# Globin minibinder: notes on the two contact helices

The target is a globin, and the binder is a 69-residue minibinder.

Target sequence: MTPDQPQQIPFSPSPKQTPYEAIGGAERLRKLVEAFYKRVKADPDLSPIFPEDLTPVMEKQYKFLTQFLGGPSLYTDEYGPPRLRMRHLPFPITPKRAKAWLNCMAQAMDEVGLEGPARDLFFHRLVLTAEHMINAEDDNQPRQ

Starting binder sequence: MSNEELDRRLREILSRMKRLAQEDDPEEREEGWEDLERDKERFLRDVGPGPDRNSLEAIFAFMRDYYNN

The two are predicted to dock like this:
Amino acid sequence: MTPDQPQQIPFSPSPKQTPYEAIGGAERLRKLVEAFYKRVKADPDLSPIFPEDLTPVMEKQYKFLTQFLGGPSLYTDEYGPPRLRMRHLPFPITPKRAKAWLNCMAQAMDEVGLEGPARDLFFHRLVLTAEHMINAEDDNQPRQ
Amino acid sequence: MSNEELDRRLREILSRMKRLAQEDDPEEREEGWEDLERDKERFLRDVGPGPDRNSLEAIFAFMRDYYNN
């Protein structure tokens, strides 16, 4: 018997507990990012549009997901300041691509054991975000 | 705040960001972003400090970068 309290569970009121800490913090999250991009590389709808070297994308994703799970503000601290550009257009994202992305993330969450109410809220927010990023149609219109 | 209410307010702000990103008039876009920032700050204040607020801040920063000029 070892009632090893996982280092990240307690409702102790001392420092605030985050879902990020409760799921295993940085170690679990890096595994999530690895599991996610493993699937992205294998996905026929996503792999052609991602760069060959995923290392910079994975690091940025790690910082985003850290904060997205309620952890430290790694993302906004580094990417928060506005860039001085006037010519940006949203990158085209179709419903098919958004769905593929969300599916890869859901499967990655399954692989690393991210579950429970924090996962449900997290994934729901990803769905809402992805819905609002959609700004192009699938090639479902005959463009003969 | 309930998850349903948080979801509804998040969806509203994201929809406004998308609309503003498509606004061709730079003066209206700037004014709209200022209004949106005020409402976003109020939303984050209503949520209060904690993991939900940190998560929402990441979403808004990501979408701002996605739509950024």

Every structure and outcome below was computed, not measured, and none has been confirmed by experiment.

## Helix 1 and the start of helix 3

Round 1 tested p.Ser55Arg, in the binder's helix 3. Against the target, the Arg55 form was predicted to perform far worse than the current lead, which was still the starting design. Ser55 had touched the target's Phe68, hydrogen-bonded to that residue's backbone, and hydrogen-bonded to the target's Arg125. The variant's placement was too uncertain to read new contacts. A likely reason is that a long, positive side chain suits a spot beside another arginine poorly.

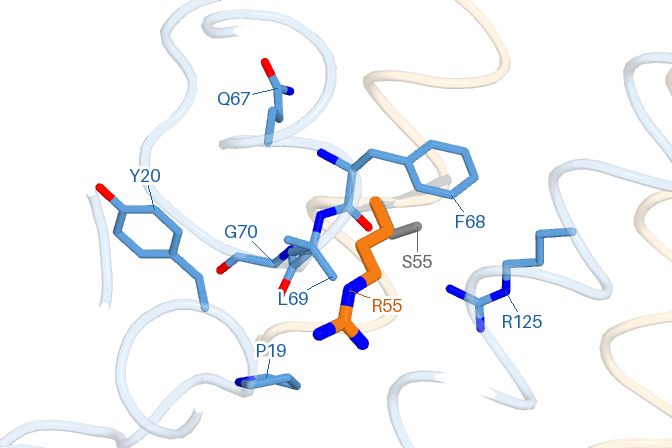
p.Ser55Arg, with the old side chain in gray, the new one in orange, and target residues including Phe68 and Arg125 in blue. In every panel, a dashed line is a polar contact in that particular model; a bond that most other predictions lack is treated as absent in the text.

Round 2 combined p.Ser15Gln in helix 1, p.Pro51Thr in the loop before helix 3, and p.Ala61Ile in helix 3. In our computational screen, the trio was predicted to strengthen binding, and it became the current lead. Ser15 had hydrogen-bonded to the target's His132, which Gln15 hardly reached. Pro51 had rested on Thr18, Pro19 and Gly70 of the target, while Thr51 held no lasting contact. Ile61 exchanged Ala61's contact with target Tyr75 for one with Pro82. The binder also shifted, and its Phe62 gained contacts with target Gln67 and Phe68. Ile61's larger nonpolar surface may have helped, but the three mutations cannot be separated.

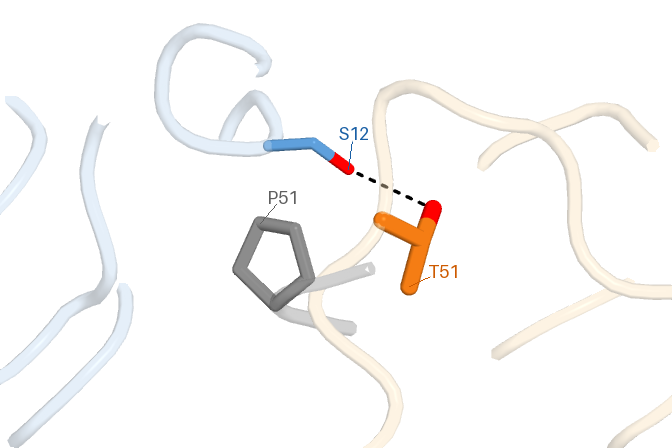
p.Pro51Thr, shown with the target's Ser12.

Round 3 tested p.Leu14Gln, in helix 1. Predicted affinity after the mutation stood far below that of the current lead, which was kept. Leu14 had packed against the target's Leu128 and His132, whereas no dependable position emerged for Gln14. Putting a polar side chain where a nonpolar one had met Leu128 probably cost favorable burial.

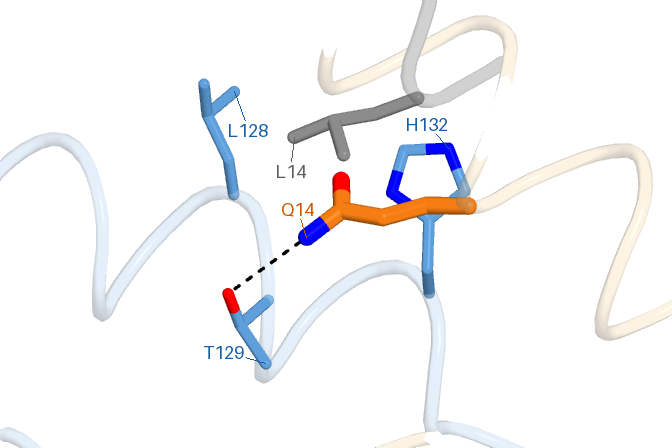
p.Leu14Gln, shown with the target's Leu128, Thr129 and His132.

Round 4 tested p.Glu4Met, near the start of helix 1. In the Met4 variant, the interaction with the target was predicted to be preserved, at about the lead's level, and the lead was not replaced. Neither Glu4 nor Met4 made a lasting contact, which probably explains the small effect. Nearby, the binder's Asp7 gained packing against the target's His124, with no clear benefit.

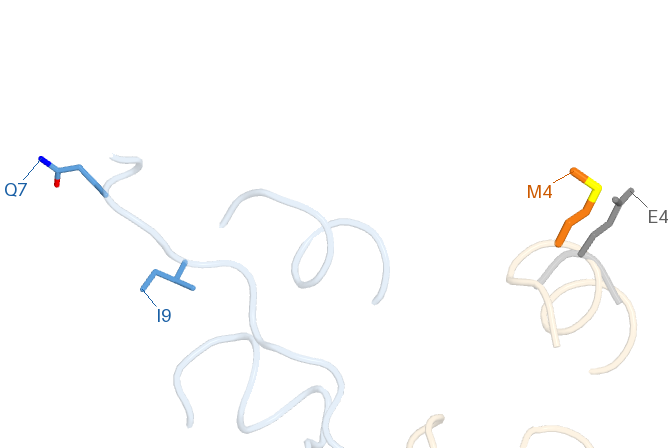
p.Glu4Met, shown with the target's Gln7 and Ile9.

## The Arg125 patch and the Tyr66 pocket

Round 5 combined p.Asn3Trp and p.Leu10Phe in helix 1 with p.Asp65Trp in helix 3. The likely effect of the set, by prediction, was that binding got much weaker, so the lead stood. Asn3 had no steady partner. Leu10 had packed on the target's Leu128, and Asp65 had touched Pro82 and hydrogen-bonded to the backbone of Leu84. None of the new side chains could be placed reliably. Three bulky aromatic rings may have been hard to fit, but no single one can be blamed.

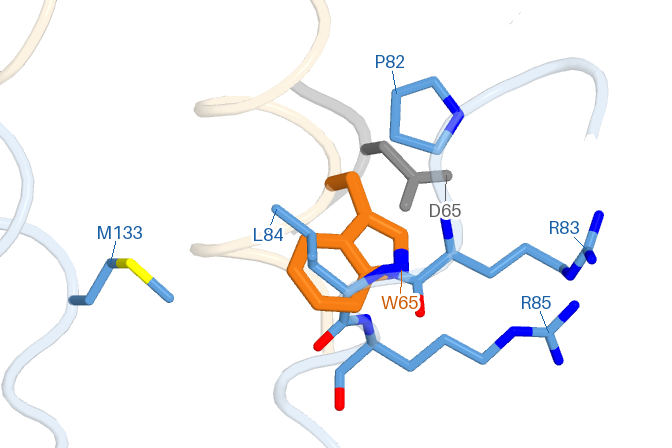
p.Asp65Trp, shown with target residues including Pro82, Leu84 and Met133.

Round 6 returned to helix 3 with p.Ser55Ile. With this mutation made, binding to the target was predicted to be much poorer, and the lead was unchanged. In this lead, Ser55 packed against Pro19 and Leu69 of the target and hydrogen-bonded to Arg125. Ile55 had no trustworthy placement. It is larger than serine and cannot form a side-chain hydrogen bond, a plausible reason for the loss.

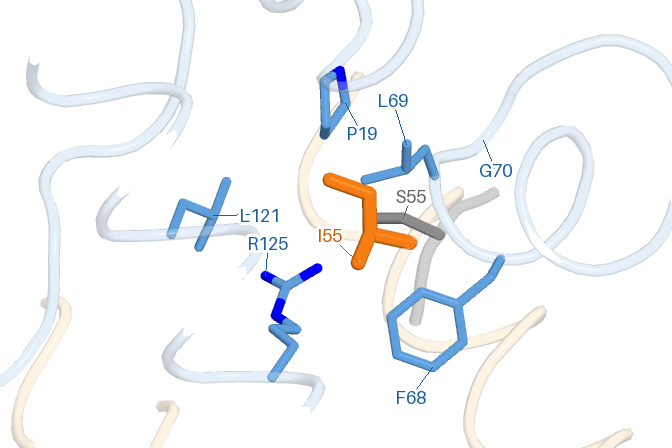
p.Ser55Ile, shown with target residues including Pro19, Leu69 and Arg125.

Round 7 tested p.Tyr66Lys, near the end of helix 3. Against the target, the Lys66 form was predicted to perform worse than the current lead, which was retained. Tyr66 had packed among Leu84, Arg85, Met86, Leu89, Ile93 and Met133 of the target. Its side chain also hydrogen-bonded to Asn135 and to the backbone of Met133. Lys66 kept only faint contact with Pro90 and Met133, and the binder shifted. Lysine has no aromatic ring to fill this largely nonpolar pocket, which probably explains the decline.

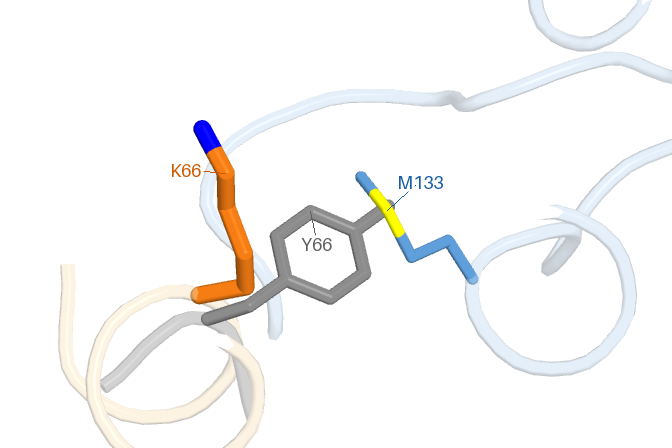
p.Tyr66Lys, shown with the target's Met133.

Round 8 combined p.Glu4Ala and p.Arg11Lys in helix 1 with p.Asp52Glu at the start of helix 3. In our computational screen, the set was predicted to weaken binding, and the lead carried on. Position 4 again made no lasting contact. Arg11 had packed on the target's Leu128 and formed a salt bridge with Glu131; Lys11 kept the packing, added His132 and lost the salt bridge. Glu52 gave up Thr18 and Pro19 but gained a salt bridge with the target's Arg125. Meanwhile, the binder's Leu10 and Leu14 lost Leu128. Those losses may have outweighed the new salt bridge, though the mutations were not tested apart.

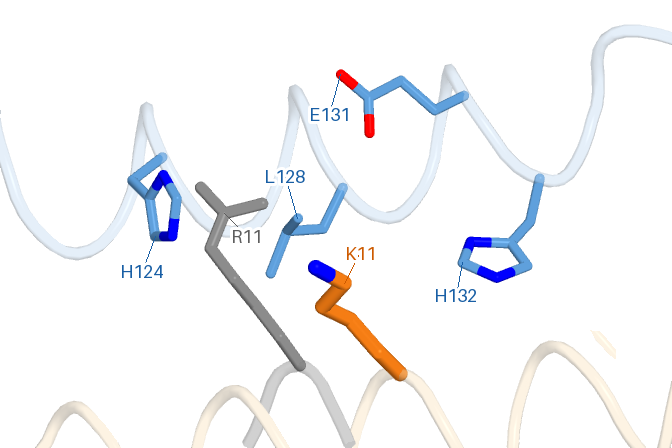
p.Arg11Lys, shown with the target's His124, Leu128, Glu131 and His132.

Round 9 tested p.Leu56Glu, in helix 3. Predicted affinity after the mutation stood far below that of the current lead, which remained in place. Leu56 had packed on the target's Arg125, while Glu56 could not be positioned with confidence. Opposite charges should attract, so the contacts do not explain this result. The loss of leucine's nonpolar bulk is one possibility.

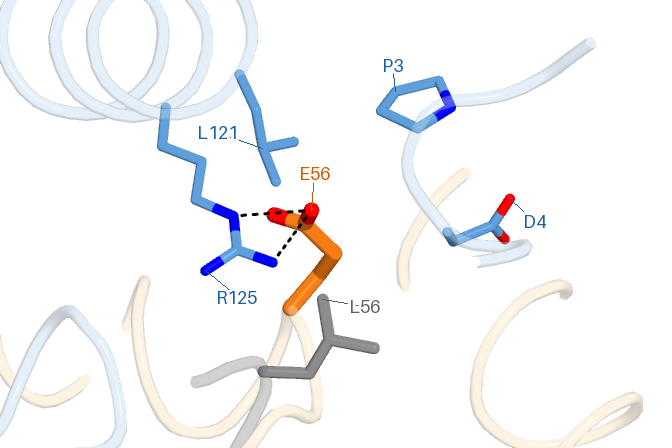
p.Leu56Glu, shown with target residues including Leu121 and Arg125.

## Leu128, His132 and the middle of helix 3

Round 10 went back to helix 1 with p.Leu14Asn. In the Asn14 variant, the interaction with the target was predicted to be greatly weakened, and the lead was kept. Leu14's packing on Leu128 and His132 gave way to a side-chain hydrogen bond with the backbone of His132. The binder shifted, and its Leu10 and Arg11 both lost Leu128. One polar contact probably did not repay the lost nonpolar packing.

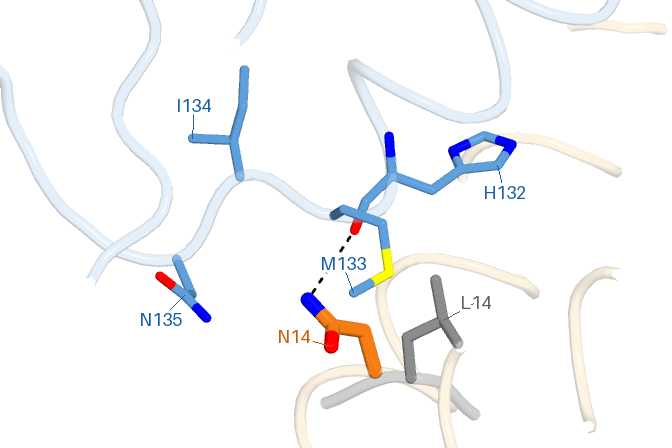
p.Leu14Asn, shown with the target's His132, Met133, Ile134 and Asn135.

Round 11 combined p.Asp7Pro and p.Ala21Phe in helix 1 with p.Ile59Thr in helix 3. The likely effect, by prediction, was that binding got much weaker, leaving the lead as it was. Asp7 had hydrogen-bonded to the target's His124, Ala21 had no steady partner, and Ile59 had packed on Phe68 and Arg125. The replacements had no clear resting place. Proline tends to disrupt helices, which may have contributed, but the trio hides each mutation's share.

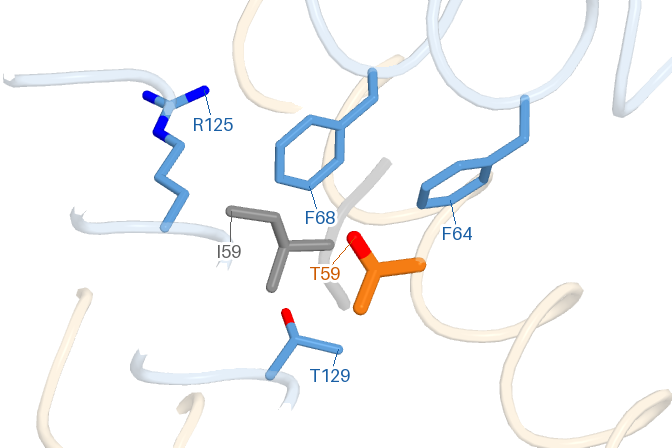
p.Ile59Thr, shown with the target's Phe64, Phe68, Arg125 and Thr129.

Round 12 combined p.Ile59Ser, p.Asp65Gln and p.Tyr67Phe, all in helix 3. With these mutations made, binding was predicted to be much poorer, so the lead held. Ile59 had packed on the target's Phe68 and Arg125. Asp65 had touched Pro82 and hydrogen-bonded to the backbone of Leu84. Tyr67 had packed on Met86 and His132 and hydrogen-bonded to the latter's backbone. The new contacts could not be judged. Phenylalanine lacks tyrosine's hydroxyl, so that last bond would be lost, but this may be only part of the cause.

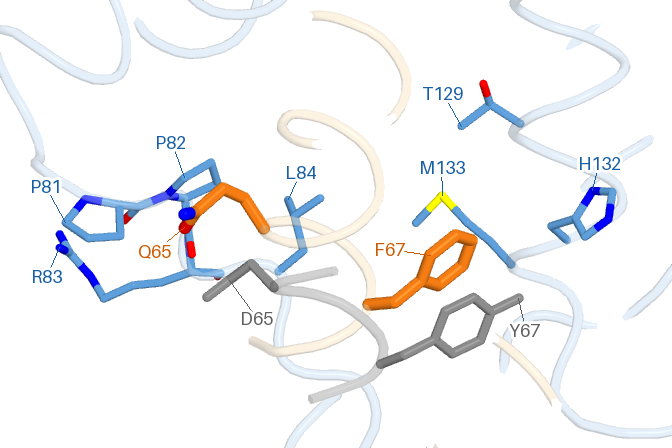
p.Tyr67Phe and p.Asp65Gln, shown with target residues including Pro82, Leu84 and His132.

Round 13 combined p.Asn3Glu in helix 1 with p.Leu56Val and p.Ala58Gly in helix 3. Against the target, the triple mutant was predicted to perform far worse than the current lead, which was not displaced. Asn3 had no lasting contact, Leu56 had packed on Arg125, and Ala58 had packed on Gln67 and Phe68. The model gave no firm placement for the new residues. Valine and glycine offer less nonpolar surface, a possible but unisolated reason.

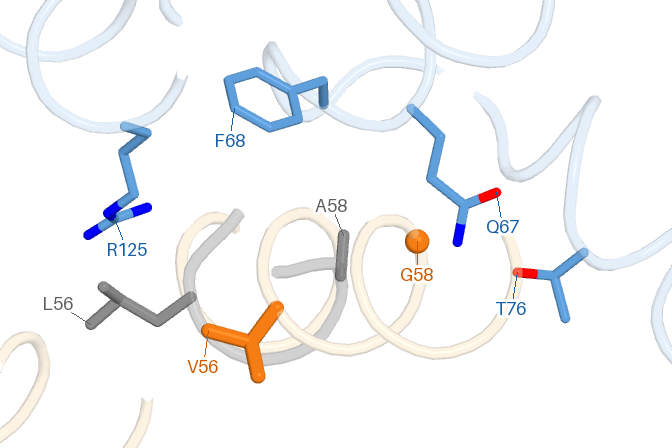
p.Ala58Gly and p.Leu56Val, shown with the target's Gln67, Phe68, Thr76 and Arg125.

## Both helices from Pro19 to Asn135

Round 14 combined p.Arg11Lys in helix 1 with p.Ile59Tyr and p.Tyr66Lys in helix 3. In our computational screen, the combination was predicted to weaken binding greatly, and the lead survived. At stake were Arg11's salt bridge with the target's Glu131, Ile59's packing on Phe68 and Arg125, and Tyr66's broad set of contacts from Leu84 to Asn135. No replacement settled reliably. Losing the Tyr66 ring probably hurt, as lysine there had also been unfavorable alone, but the other two shares are unknown.

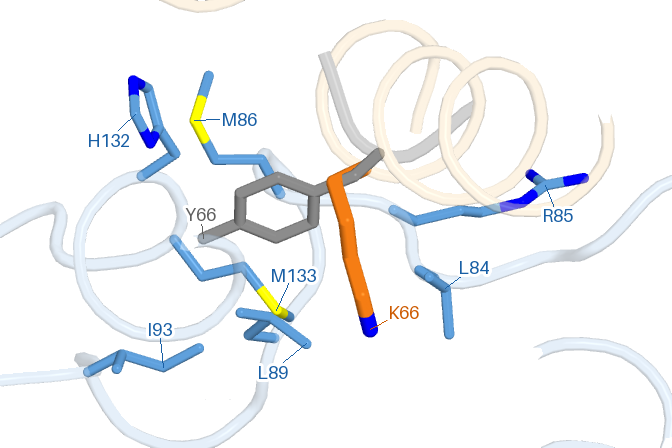
p.Tyr66Lys, shown with target residues including Leu84, Met86, Ile93 and Met133.

Round 15 tested p.Asp52Gln, at the start of helix 3. Predicted affinity after the mutation stood above that of the current lead, and Gln52 was carried forward. Asp52 had packed on the target's Thr18 and Pro19. Gln52 kept Pro19 and added a hydrogen bond to Arg125. Its longer, polar side chain may suit this spot, although Glu52 also reached Arg125 in a losing combination, so that contact alone may not explain the gain.

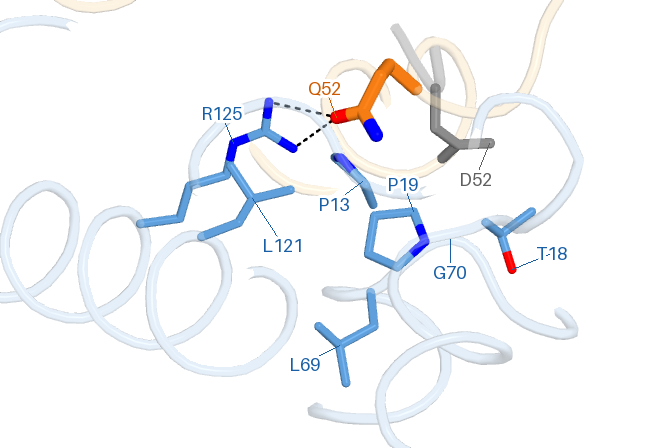
p.Asp52Gln, shown with target residues including Thr18, Pro19 and Arg125.

Round 16 tested p.Gln15Asp, in helix 1. In the Asp15 variant, the interaction with the target was predicted to be strengthened, and this design became the current lead. Gln15 had scarcely met the target's His132; Asp15 hydrogen-bonded to it through both backbone and side chain. An acidic group can pair well with histidine, especially when the histidine is positively charged, which may account for the improvement.

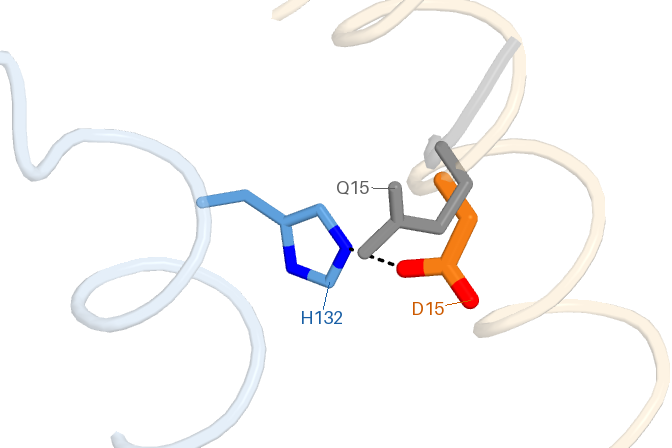
p.Gln15Asp, shown with the target's His132.

Round 17 combined p.Asp7Thr in helix 1 with p.Asp65Phe and p.Tyr66Phe in helix 3. The likely effect, by prediction, was that binding got much weaker, and the lead was retained. Asp7 had packed on and hydrogen-bonded to the target's His124, Asp65 had touched Pro82, and Tyr66 had filled its usual pocket. The mutated side chains had no reliable placement. Phe66 keeps the ring but lacks the hydroxyl needed to bond with Asn135 and the backbone of Met133, a possible factor within an unseparated trio.

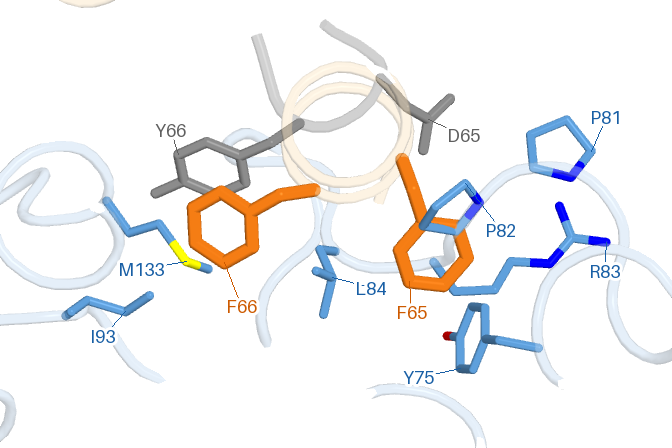
p.Tyr66Phe and p.Asp65Phe, shown with target residues including Pro82, Leu84 and Met133.

The overall best was therefore the design from round 16, carrying Asp15, Thr51, Gln52 and Ile61. It was predicted to bind far better than the starting design.

Final binder sequence: MSNEELDRRLREILDRMKRLAQEDDPEEREEGWEDLERDKERFLRDVGPGTQRNSLEAIFIFMRDYYNN

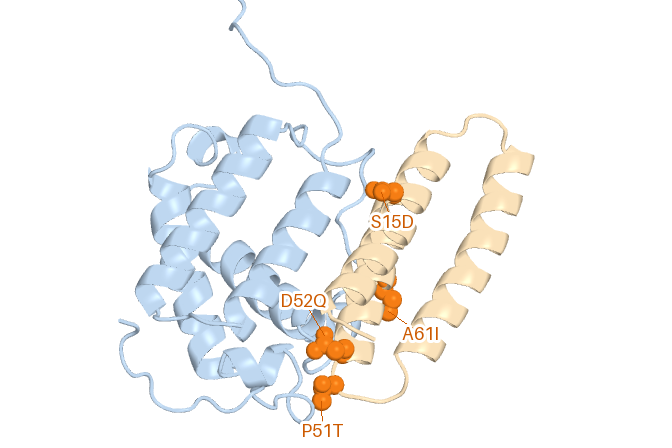
The whole final complex, with the target in pale blue, the binder in pale orange, and the side chains that differ from the start as orange spheres.

## What this target wants from a binder

The predictions favor two helices that combine nonpolar packing with a few well-placed polar groups. On helix 1, position 14 should stay nonpolar against the target's Leu128 and His132, since both Gln and Asn were strongly unfavorable there. Position 15 favored Asp, facing His132.

On helix 3, position 52 favored Gln, near Pro19 and Arg125. Position 55 called for a small, polar serine; both the large charged and the large nonpolar replacement fared far worse. Leucine was favored over Glu at position 56, even though it faces an arginine. Position 66 favored tyrosine, whose ring sits among nonpolar residues while its hydroxyl reaches polar partners. Lys was unfavorable there alone, but Phe was tested only in a combination.

Other lessons are less certain. Keeping Asp7, Arg11, Ala58, Ile59, Asp65 and Tyr67 is the cautious choice, because their replacements appeared only in losing combinations. Thr51 and Ile61 arrived in a winning trio, so their separate value is unknown. Position 4 made no lasting contact and tolerated Met, so it offers little obvious leverage. Above all, the predictions advise against polar swaps at Leu14, bulk at Ser55, and the loss of the aromatic ring at Tyr66.